# Editing a nanobody against a Mangrovibacter transcriptional regulator

The target is a transcriptional regulator from Mangrovibacter, possibly a single domain of it.

Target sequence: MSHQDIIQTLVEWIDEHIDQPLNIDVVAQKSGYSKWYLQRMFRGVMHQTLGDYIRQRRLAMAAEALRTTERPIFDIAMDYGYVSQQTFSRIFRRQFDRTPTDYRLQA

Starting nanobody, numbered sequentially along the chain: QVKLEESGGGLVQAGGSLRLSCAASGRTFSIYTMGWFRQTPGKERELVAAIDWTGTRTHYADSVKGRFTISRDNAKSTVYLQMNSLKPEDTAVYYCAASVSMRRPDYWGPGTQVTVSS

This is the structural model for those sequences.
């Protein structure tokens, strides 16, 4: 089984579980590989670290929730693993050039 | 912020091929679904093709299926549209777009003209 096949399967699993407690230890346990080897394979196939991927997918899902639900921004931030709404808002602005509130209200 | 810049447009005879590229700069390319839209004067932009952040899930407008192929290279922060068997009705300005979902792009490129002559 190629590294591409292994990582693609893992990415699909991560995406299905992105709304749950998910960190490098959990993913490594699922994969059956050491954290170091998993990161090497993941970087080779995905051109980013596993942690970066999870963080980015959670941010994308939070952005989608802002536009597709009326849930409080605080609840969205907590659901996707941010330690505070303040931290979420800072990271969100850096990625999307808008506050979570503005993003929600703009087309 | 993300800046998108298309290239590869131009004039081509019907039946010919072009490859469009869209280079992304700025914050993380790999968070986005990438898409190509096109627009003719007096009409709304229409989705031509889209590819998700993994590069494995694609969507095509019916009018281009089998002729166009979208791909992406996350290491180079670039998305491509290979356009084969071009027809005069493919003439349009082609726009690259980045979105967390295919429905509401977050960023647009300035567009590149594709003109297909008979």
């Amino acid at each position: 089984m190629s590294h591409q096949d292994i990582i693609q399967t893992l990415v699909e699993w991560i995406d299905e579980h992105i709304d749950q407690p998910l960190n490098i230890d959990v993913v490594a346990q699922k994969s059956g590989y050491s954290k170091w080897y998993l990161q090497r394979m993941f970087r080779g196939v995905m051109h980013q670290t596993l942690g970066d991927y999870i963080r980015q997918r959670r941010l994308a899902m939070a952005a989608e929730a802002l536009r597709t639900t009326e849930r409080p921004i605080f609840d969205i931030a907590m659901d996707y693993g941010y330690v505070s709404q303040q931290t979420f808002s800072r990271i969100f602005r850096r990625q999307f050039d808008r506050t979570p509130t503005d993003y929600r209200l703009q087309a | 912020q993300v800046k998108l810049e298309e290239s590869g447009g131009g004039l081509v005879q019907a039946g010919g091929s072009l490859r469009l590229s869209c280079a992304a700069s700025g914050r993380t390319f790999s968070i986005y679904t990438m898409g190509w839209f096109r627009q003719t004067p007096g009409k709304e932009r229409e989705l031509v093709a889209a590819i998700d952040w993994t590069g494995t899930r694609t969507h095509y407008a019916d009018s281009v299926k089998g002729r166009f192929t979208i791909s992406r290279d996350n290491a180079k922060s670039t998305v491509y549209l290979q356009m084969n068997s071009l027809k005069p009705e493919d003439t349009a300005v082609y726009y690259c777009a980045a979105s967390v979902s295919m429905r509401r792009p977050d960023y647009w490129g300035p567009g590149t003209q594709v003109t297909v002559s008979s």

All structures and binding outcomes here are computational predictions, and none comes from an assay.

## Side chains across the three CDRs

Changing I to L at position 31, in CDR1, leaves the binder's predicted hold on the target about as it is. Both side chains pack against target A60 and Q95, and the backbone hydrogen bond to target R57 survives. Leucine trades target Q56 and L59 for F96, apparently an even exchange. The starting design remains the baseline, the design that each new variant is built on and compared with.

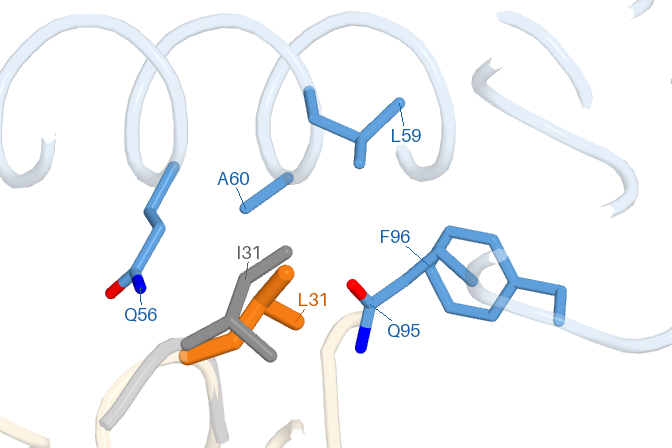
I to L at position 31 beside target Q56, L59, A60, Q95 and F96, with the old side chain gray, the new one orange and target residues blue. These views use one predicted model apiece and draw its polar contacts as dashes; the description keeps to bonds found in a majority of the models.

With W to D at position 53, in CDR2, the variant is predicted to bind far less strongly than the baseline. The tryptophan hydrogen-bonds to target Y53 and lies against both Y53 and R57. The aspartate variant cannot be placed on the target with confidence, which suggests that a small charged group is no substitute for the broad ring. W53 stays.

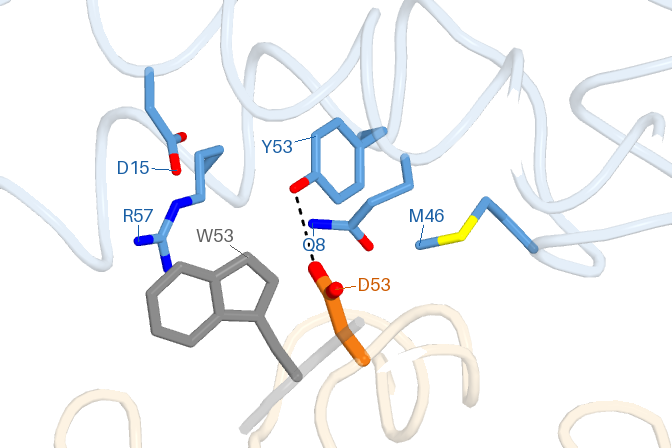
W to D at position 53, with target Q8, D15, M46, Y53 and R57.

The next variant combines Y to F at position 32, T to S at position 54 and R to K at position 57. Our calculations indicate that the set disfavors complex formation. Without its hydroxyl, binder F32 loses the hydrogen bond to target Q95 and only grazes F96. The two CDR2 positions have little contact before or after, while binder Y107 loses bonds to target F96 and D97. The hydroxyl is a plausible cause, but it is not tested alone. The baseline stands.

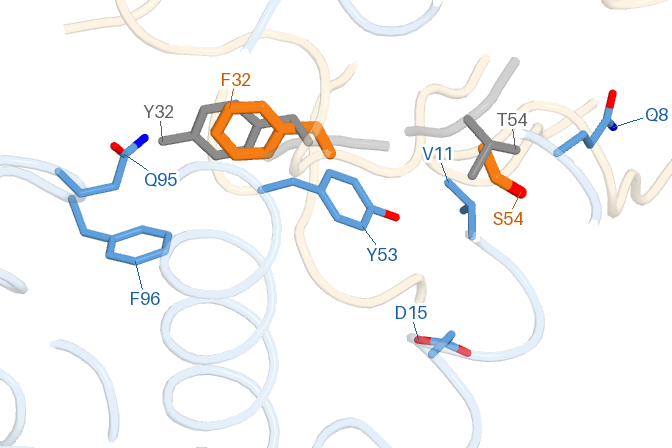
T to S at position 54 and Y to F at position 32, with target Q8, V11, D15, Y53, Q95 and F96.

Here is the prediction for I to L at position 31, T to F at position 56 and R to I at position 104 together: binding is up. In CDR2, binder F56 keeps the threonine's contact with target Q8 and also reaches the nonpolar M46. In CDR3, I104 gives up most of the arginine's contacts but removes a positive charge from beside target R67. Since L31 alone is neutral, added packing or relieved repulsion may be responsible, though their shares cannot be separated. This variant becomes the baseline.

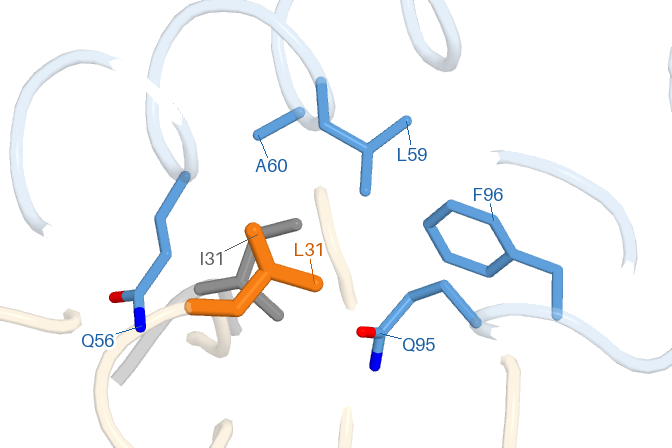
I to L at position 31, with target Q56, L59, A60, Q95 and F96.

## In and around CDR1

L to N at position 31 appears, in the model, to impair binding severely. Leucine fits against target Q56, A60, Q95 and F96, whereas asparagine merely brushes the two glutamines. With isoleucine and leucine both tolerated, this partly nonpolar patch seems to need a hydrophobic side chain. L31 stays.

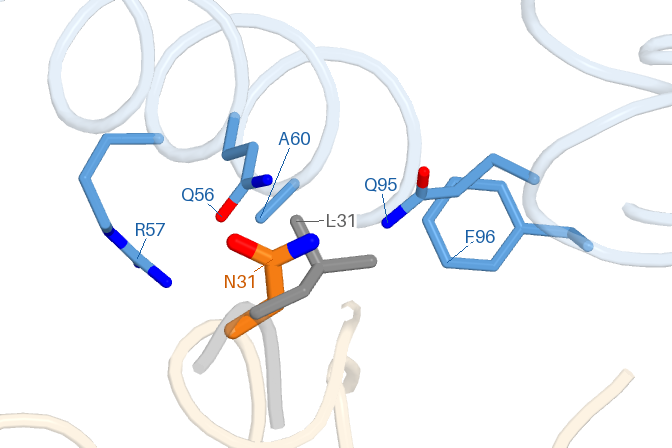
L to N at position 31, with target Q56, R57, A60, Q95 and F96.

Changing T to S at position 28 leaves the predicted hold tighter than the baseline's. Serine keeps the hydrogen bond to target Q95 and sheds threonine's packing against it. The hydroxyl therefore seems sufficient, although the contacts do not show why losing the methyl group helps. S28 joins the baseline.

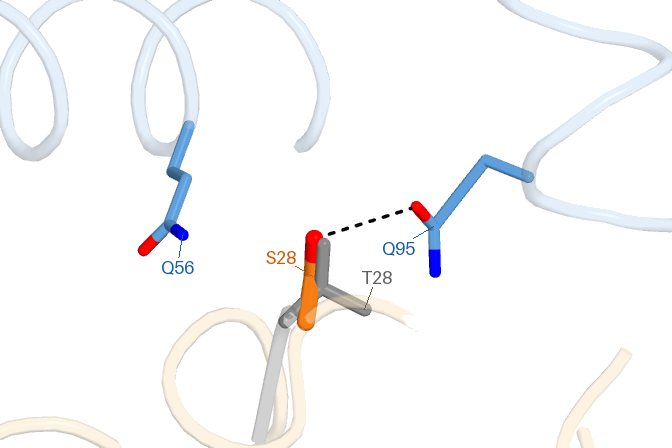
T to S at position 28, with target Q56 and Q95.

For T to D at position 33, the computed binding is far weaker than the baseline's. Neither residue has a lasting contact with the target, yet binder R27 loses its packing on target R94, binder D106 its salt bridge to target R98, and binder Y107 its bond to the target Q95 backbone. The new charge may unsettle the loops from within. The edit is dropped.

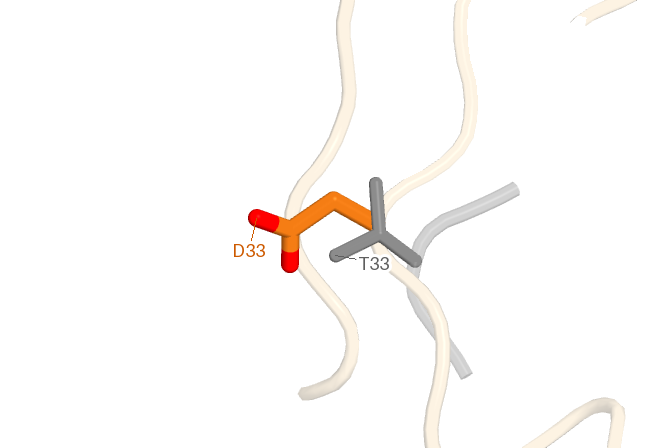
T to D at position 33, with no target residue near enough to draw.

The calculations indicate that S to P at position 28 disfavors the complex. Proline has no hydroxyl to offer target Q95, and binder R27 and Y107 also lose hydrogen bonds to that residue. Its ring restricts the backbone too, which may add to the cost. S28 stays.

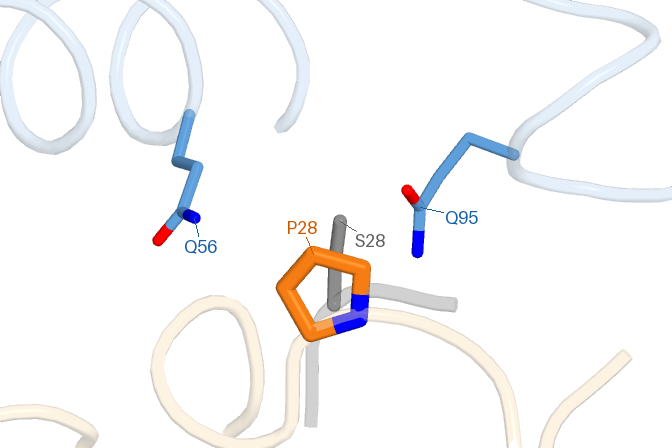
S to P at position 28, with target Q56 and Q95.

## The first half of CDR3

The computed call for S to Q at position 101 is that binding is about flat. Serine hardly reaches the target, while the longer glutamine rests against target E64 and R67. Elsewhere, binder S28 gains a bond to target Q56 and binder F56 loses target M46. New contacts need not bring a net gain, and the baseline is unchanged.

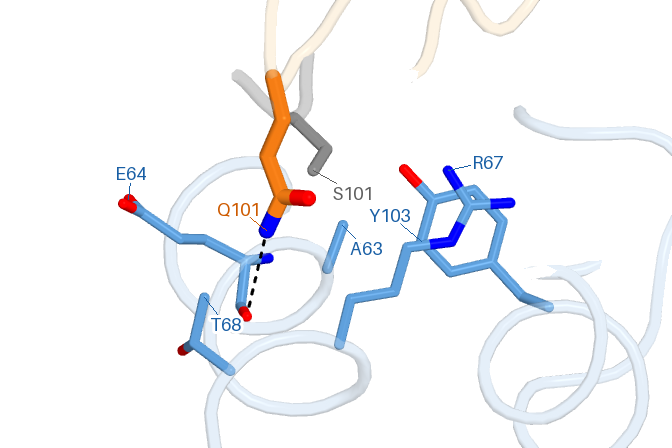
S to Q at position 101, with target A63, E64, R67, T68 and Y103.

S to G at position 99 appears to improve predicted binding. Neither residue holds a contact with the target, but binder V100 now packs against target E64, and the backbone of binder I104 bonds to target R67. Glycine permits backbone angles that other residues resist, so it may let CDR3 settle better. That apparently outweighs losing binder L31's contact with target F96 and binder D106's salt bridge to target R98. G99 is carried forward.

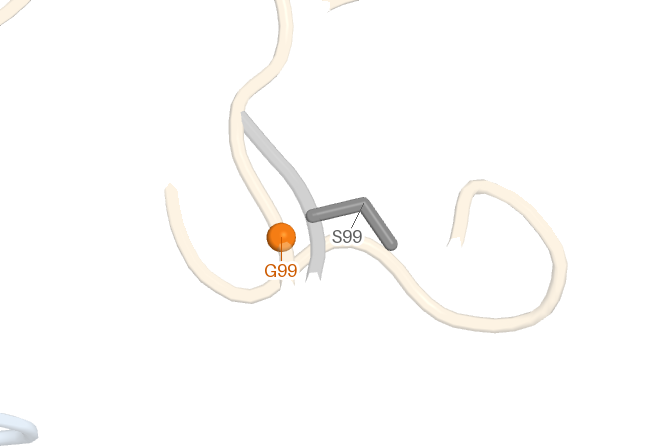
S to G at position 99, with no target residue near enough to draw.

Changing S to R at position 101 leaves the modelled hold looser. Arginine forms a salt bridge with target E64, which serine only skims, but the backbone bond from binder I104 to target R67 disappears. An exposed salt bridge often earns little, and this one may come at the expense of the loop's fit. S101 stays.

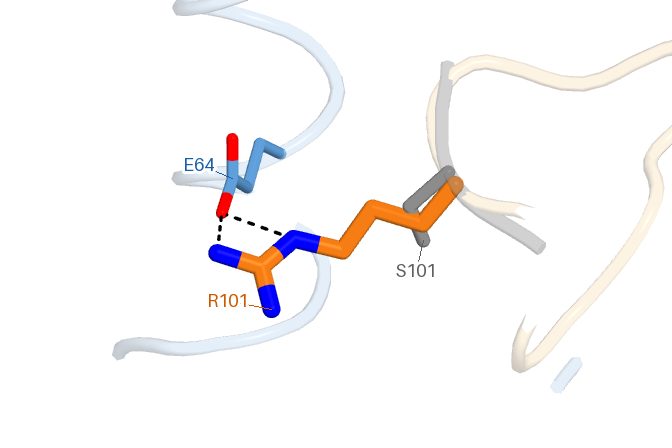
S to R at position 101, with target E64.

With S to D at position 101, the variant is expected to bind about as strongly as the baseline. The short aspartate makes no lasting contact, so it may stay clear of the like charge on target E64. This position seems to contribute little, and serine is retained.

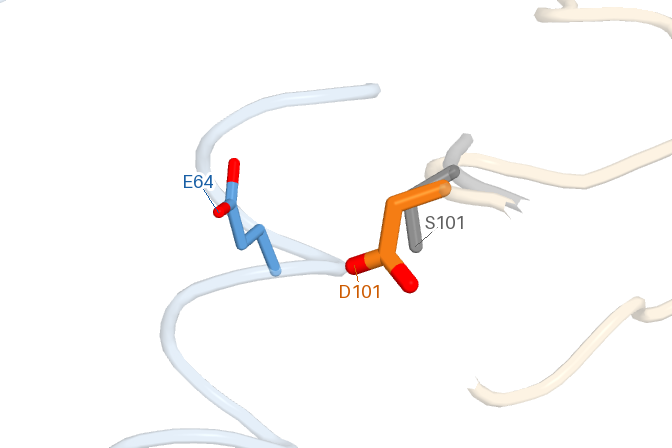
S to D at position 101, with target E64.

## Loop contacts around the target's helices

Another variant combines S to R at position 30, R to P at position 103 and Y to W at position 107. The calculations indicate that it strongly disfavors complex formation. Binder R30 exchanges serine's hydrogen bond to target Q56 for contacts with H47 and Q48. Binder W107 packs against target F96 but loses tyrosine's bonds to D97 and the backbone of Q95 and F96. Position 103 goes from faint contact to nothing steady, though proline could reshape CDR3. The lost bonds are a likely cost, but no single edit can be blamed, and none is kept.

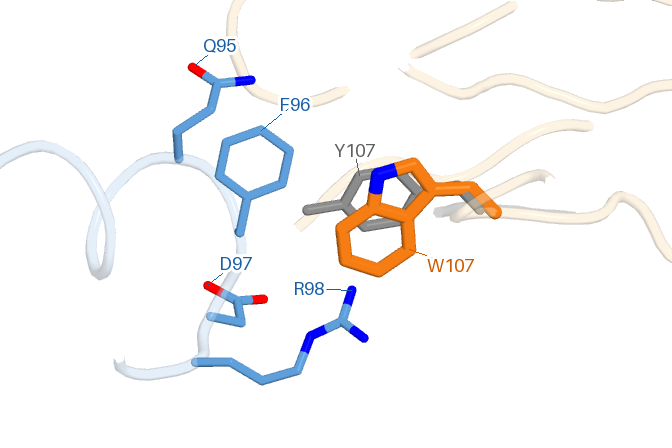
Y to W at position 107, with target Q95, F96, D97 and R98.

Here is the prediction for R to K at position 57 alone: binding is roughly flat. In this baseline the binder's arginine forms a salt bridge with target D15, whereas lysine only grazes target E12. That particular bridge seems dispensable, at least while a positive charge remains near these acidic residues. The baseline keeps arginine.

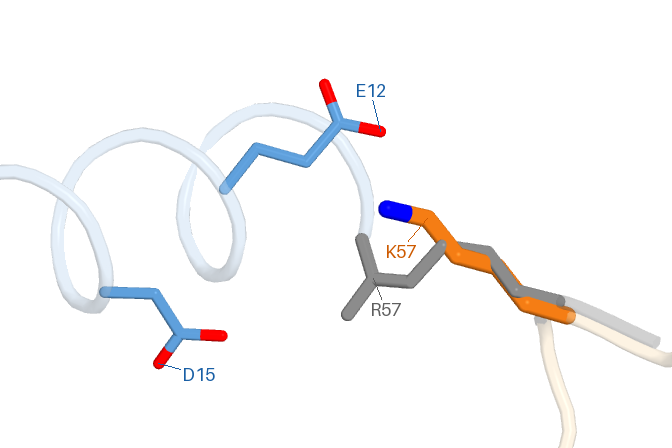
R to K at position 57, with target E12 and D15.

V to L at position 100 appears to impair binding in the model. Leucine keeps valine's contacts with target A60, E64 and F96 and adds A63. However, binder I104 loses its grip on target R67, and binder L31 loses target L59. The larger side chain may push its neighbors away, so V100 stays.

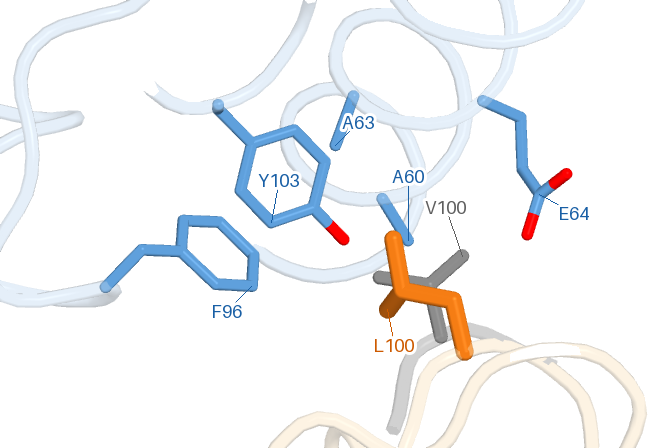
V to L at position 100, with target A60, A63, E64, F96 and Y103.

Making R to I at position 27, Y to W at position 32 and F to L at position 56 leaves the predicted hold far looser. Binder I27 escapes the like charge of target R94 but loses the packing there and the backbone bond to Q95. Binder W32 still meets target F96, without tyrosine's bonds to Q95. Binder L56 keeps target Q8 and swaps M46 for Q4. The weakened network around Q95 may explain the drop, but the edits are not separated. All are discarded.

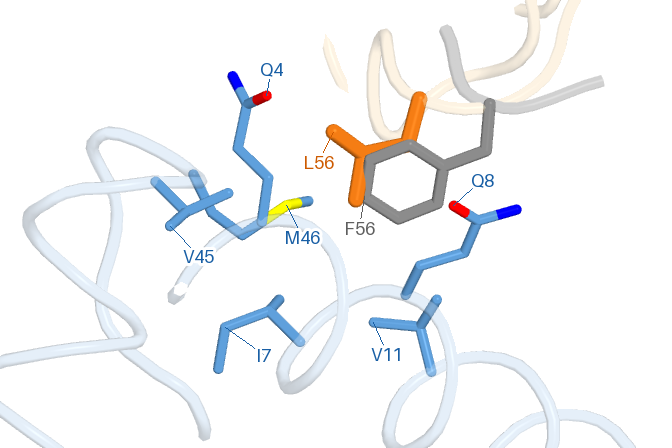
F to L at position 56, with target Q4, I7, Q8, V11, V45 and M46.

With R to E at position 57, the variant is predicted to bind far less strongly, and no reliable placement on the target emerges. The binder's arginine pairs with target D15, while glutamate would bring a negative charge toward D15 and E12. Given that lysine is tolerated, repulsion is a likelier explanation than the missing bridge alone. The edit is not kept.

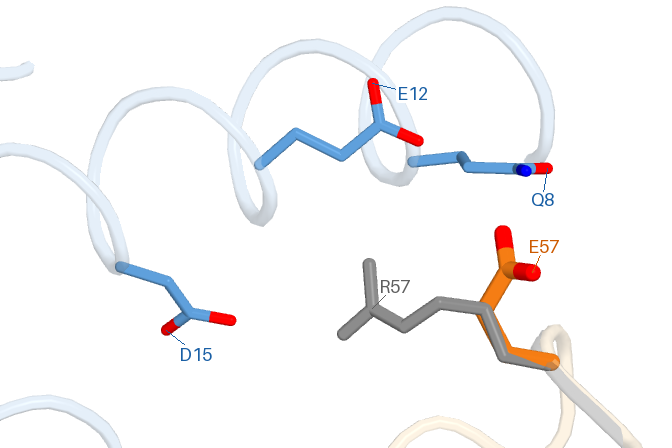
R to E at position 57, laid onto the earlier design's pose, with target Q8, E12 and D15.

## The whole interface

The best design carries T to S at position 28, I to L at position 31, T to F at position 56, S to G at position 99 and R to I at position 104. It is predicted to bind far better than the start, with a confidently modelled interface.

Its sequence: QVKLEESGGGLVQAGGSLRLSCAASGRSFSLYTMGWFRQTPGKERELVAAIDWTGFRTHYADSVKGRFTISRDNAKSTVYLQMNSLKPEDTAVYYCAAGVSMRIPDYWGPGTQVTVSS

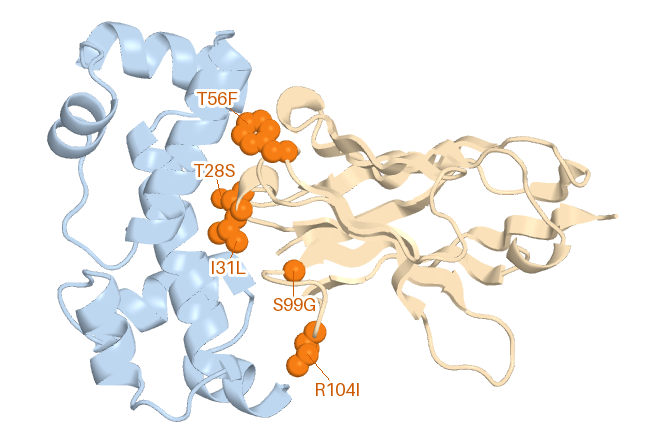
The whole final complex, with the target pale blue, the binder pale orange and the side chains that differ from the start as orange spheres.

The predictions favor a binder that surrounds target Q95, F96 and D97 with hydrogen bonds, here from the R27 backbone, a small S28 and tyrosines at 32 and 107, with binder S30 bonding to target Q56 nearby. Beside target A60, they favor leucine or isoleucine at binder position 31 and a compact valine at 100. In CDR2 they favor tryptophan at 53, against target Y53 and R57, and a positive residue at 57, facing target E12 and D15. Glycine at 99 appears to help CDR3, where binder D106, never varied, pairs with target R67. Binder F56 against target M46 and an uncharged I104 beside target R67 are supported only as part of a combined change.

The predictions argue against acidic residues at binder positions 33, 53 and 57, asparagine at 31, proline at 28, leucine at 100 and arginine at 101. An added contact is not worth pursuing if it costs the ones around it.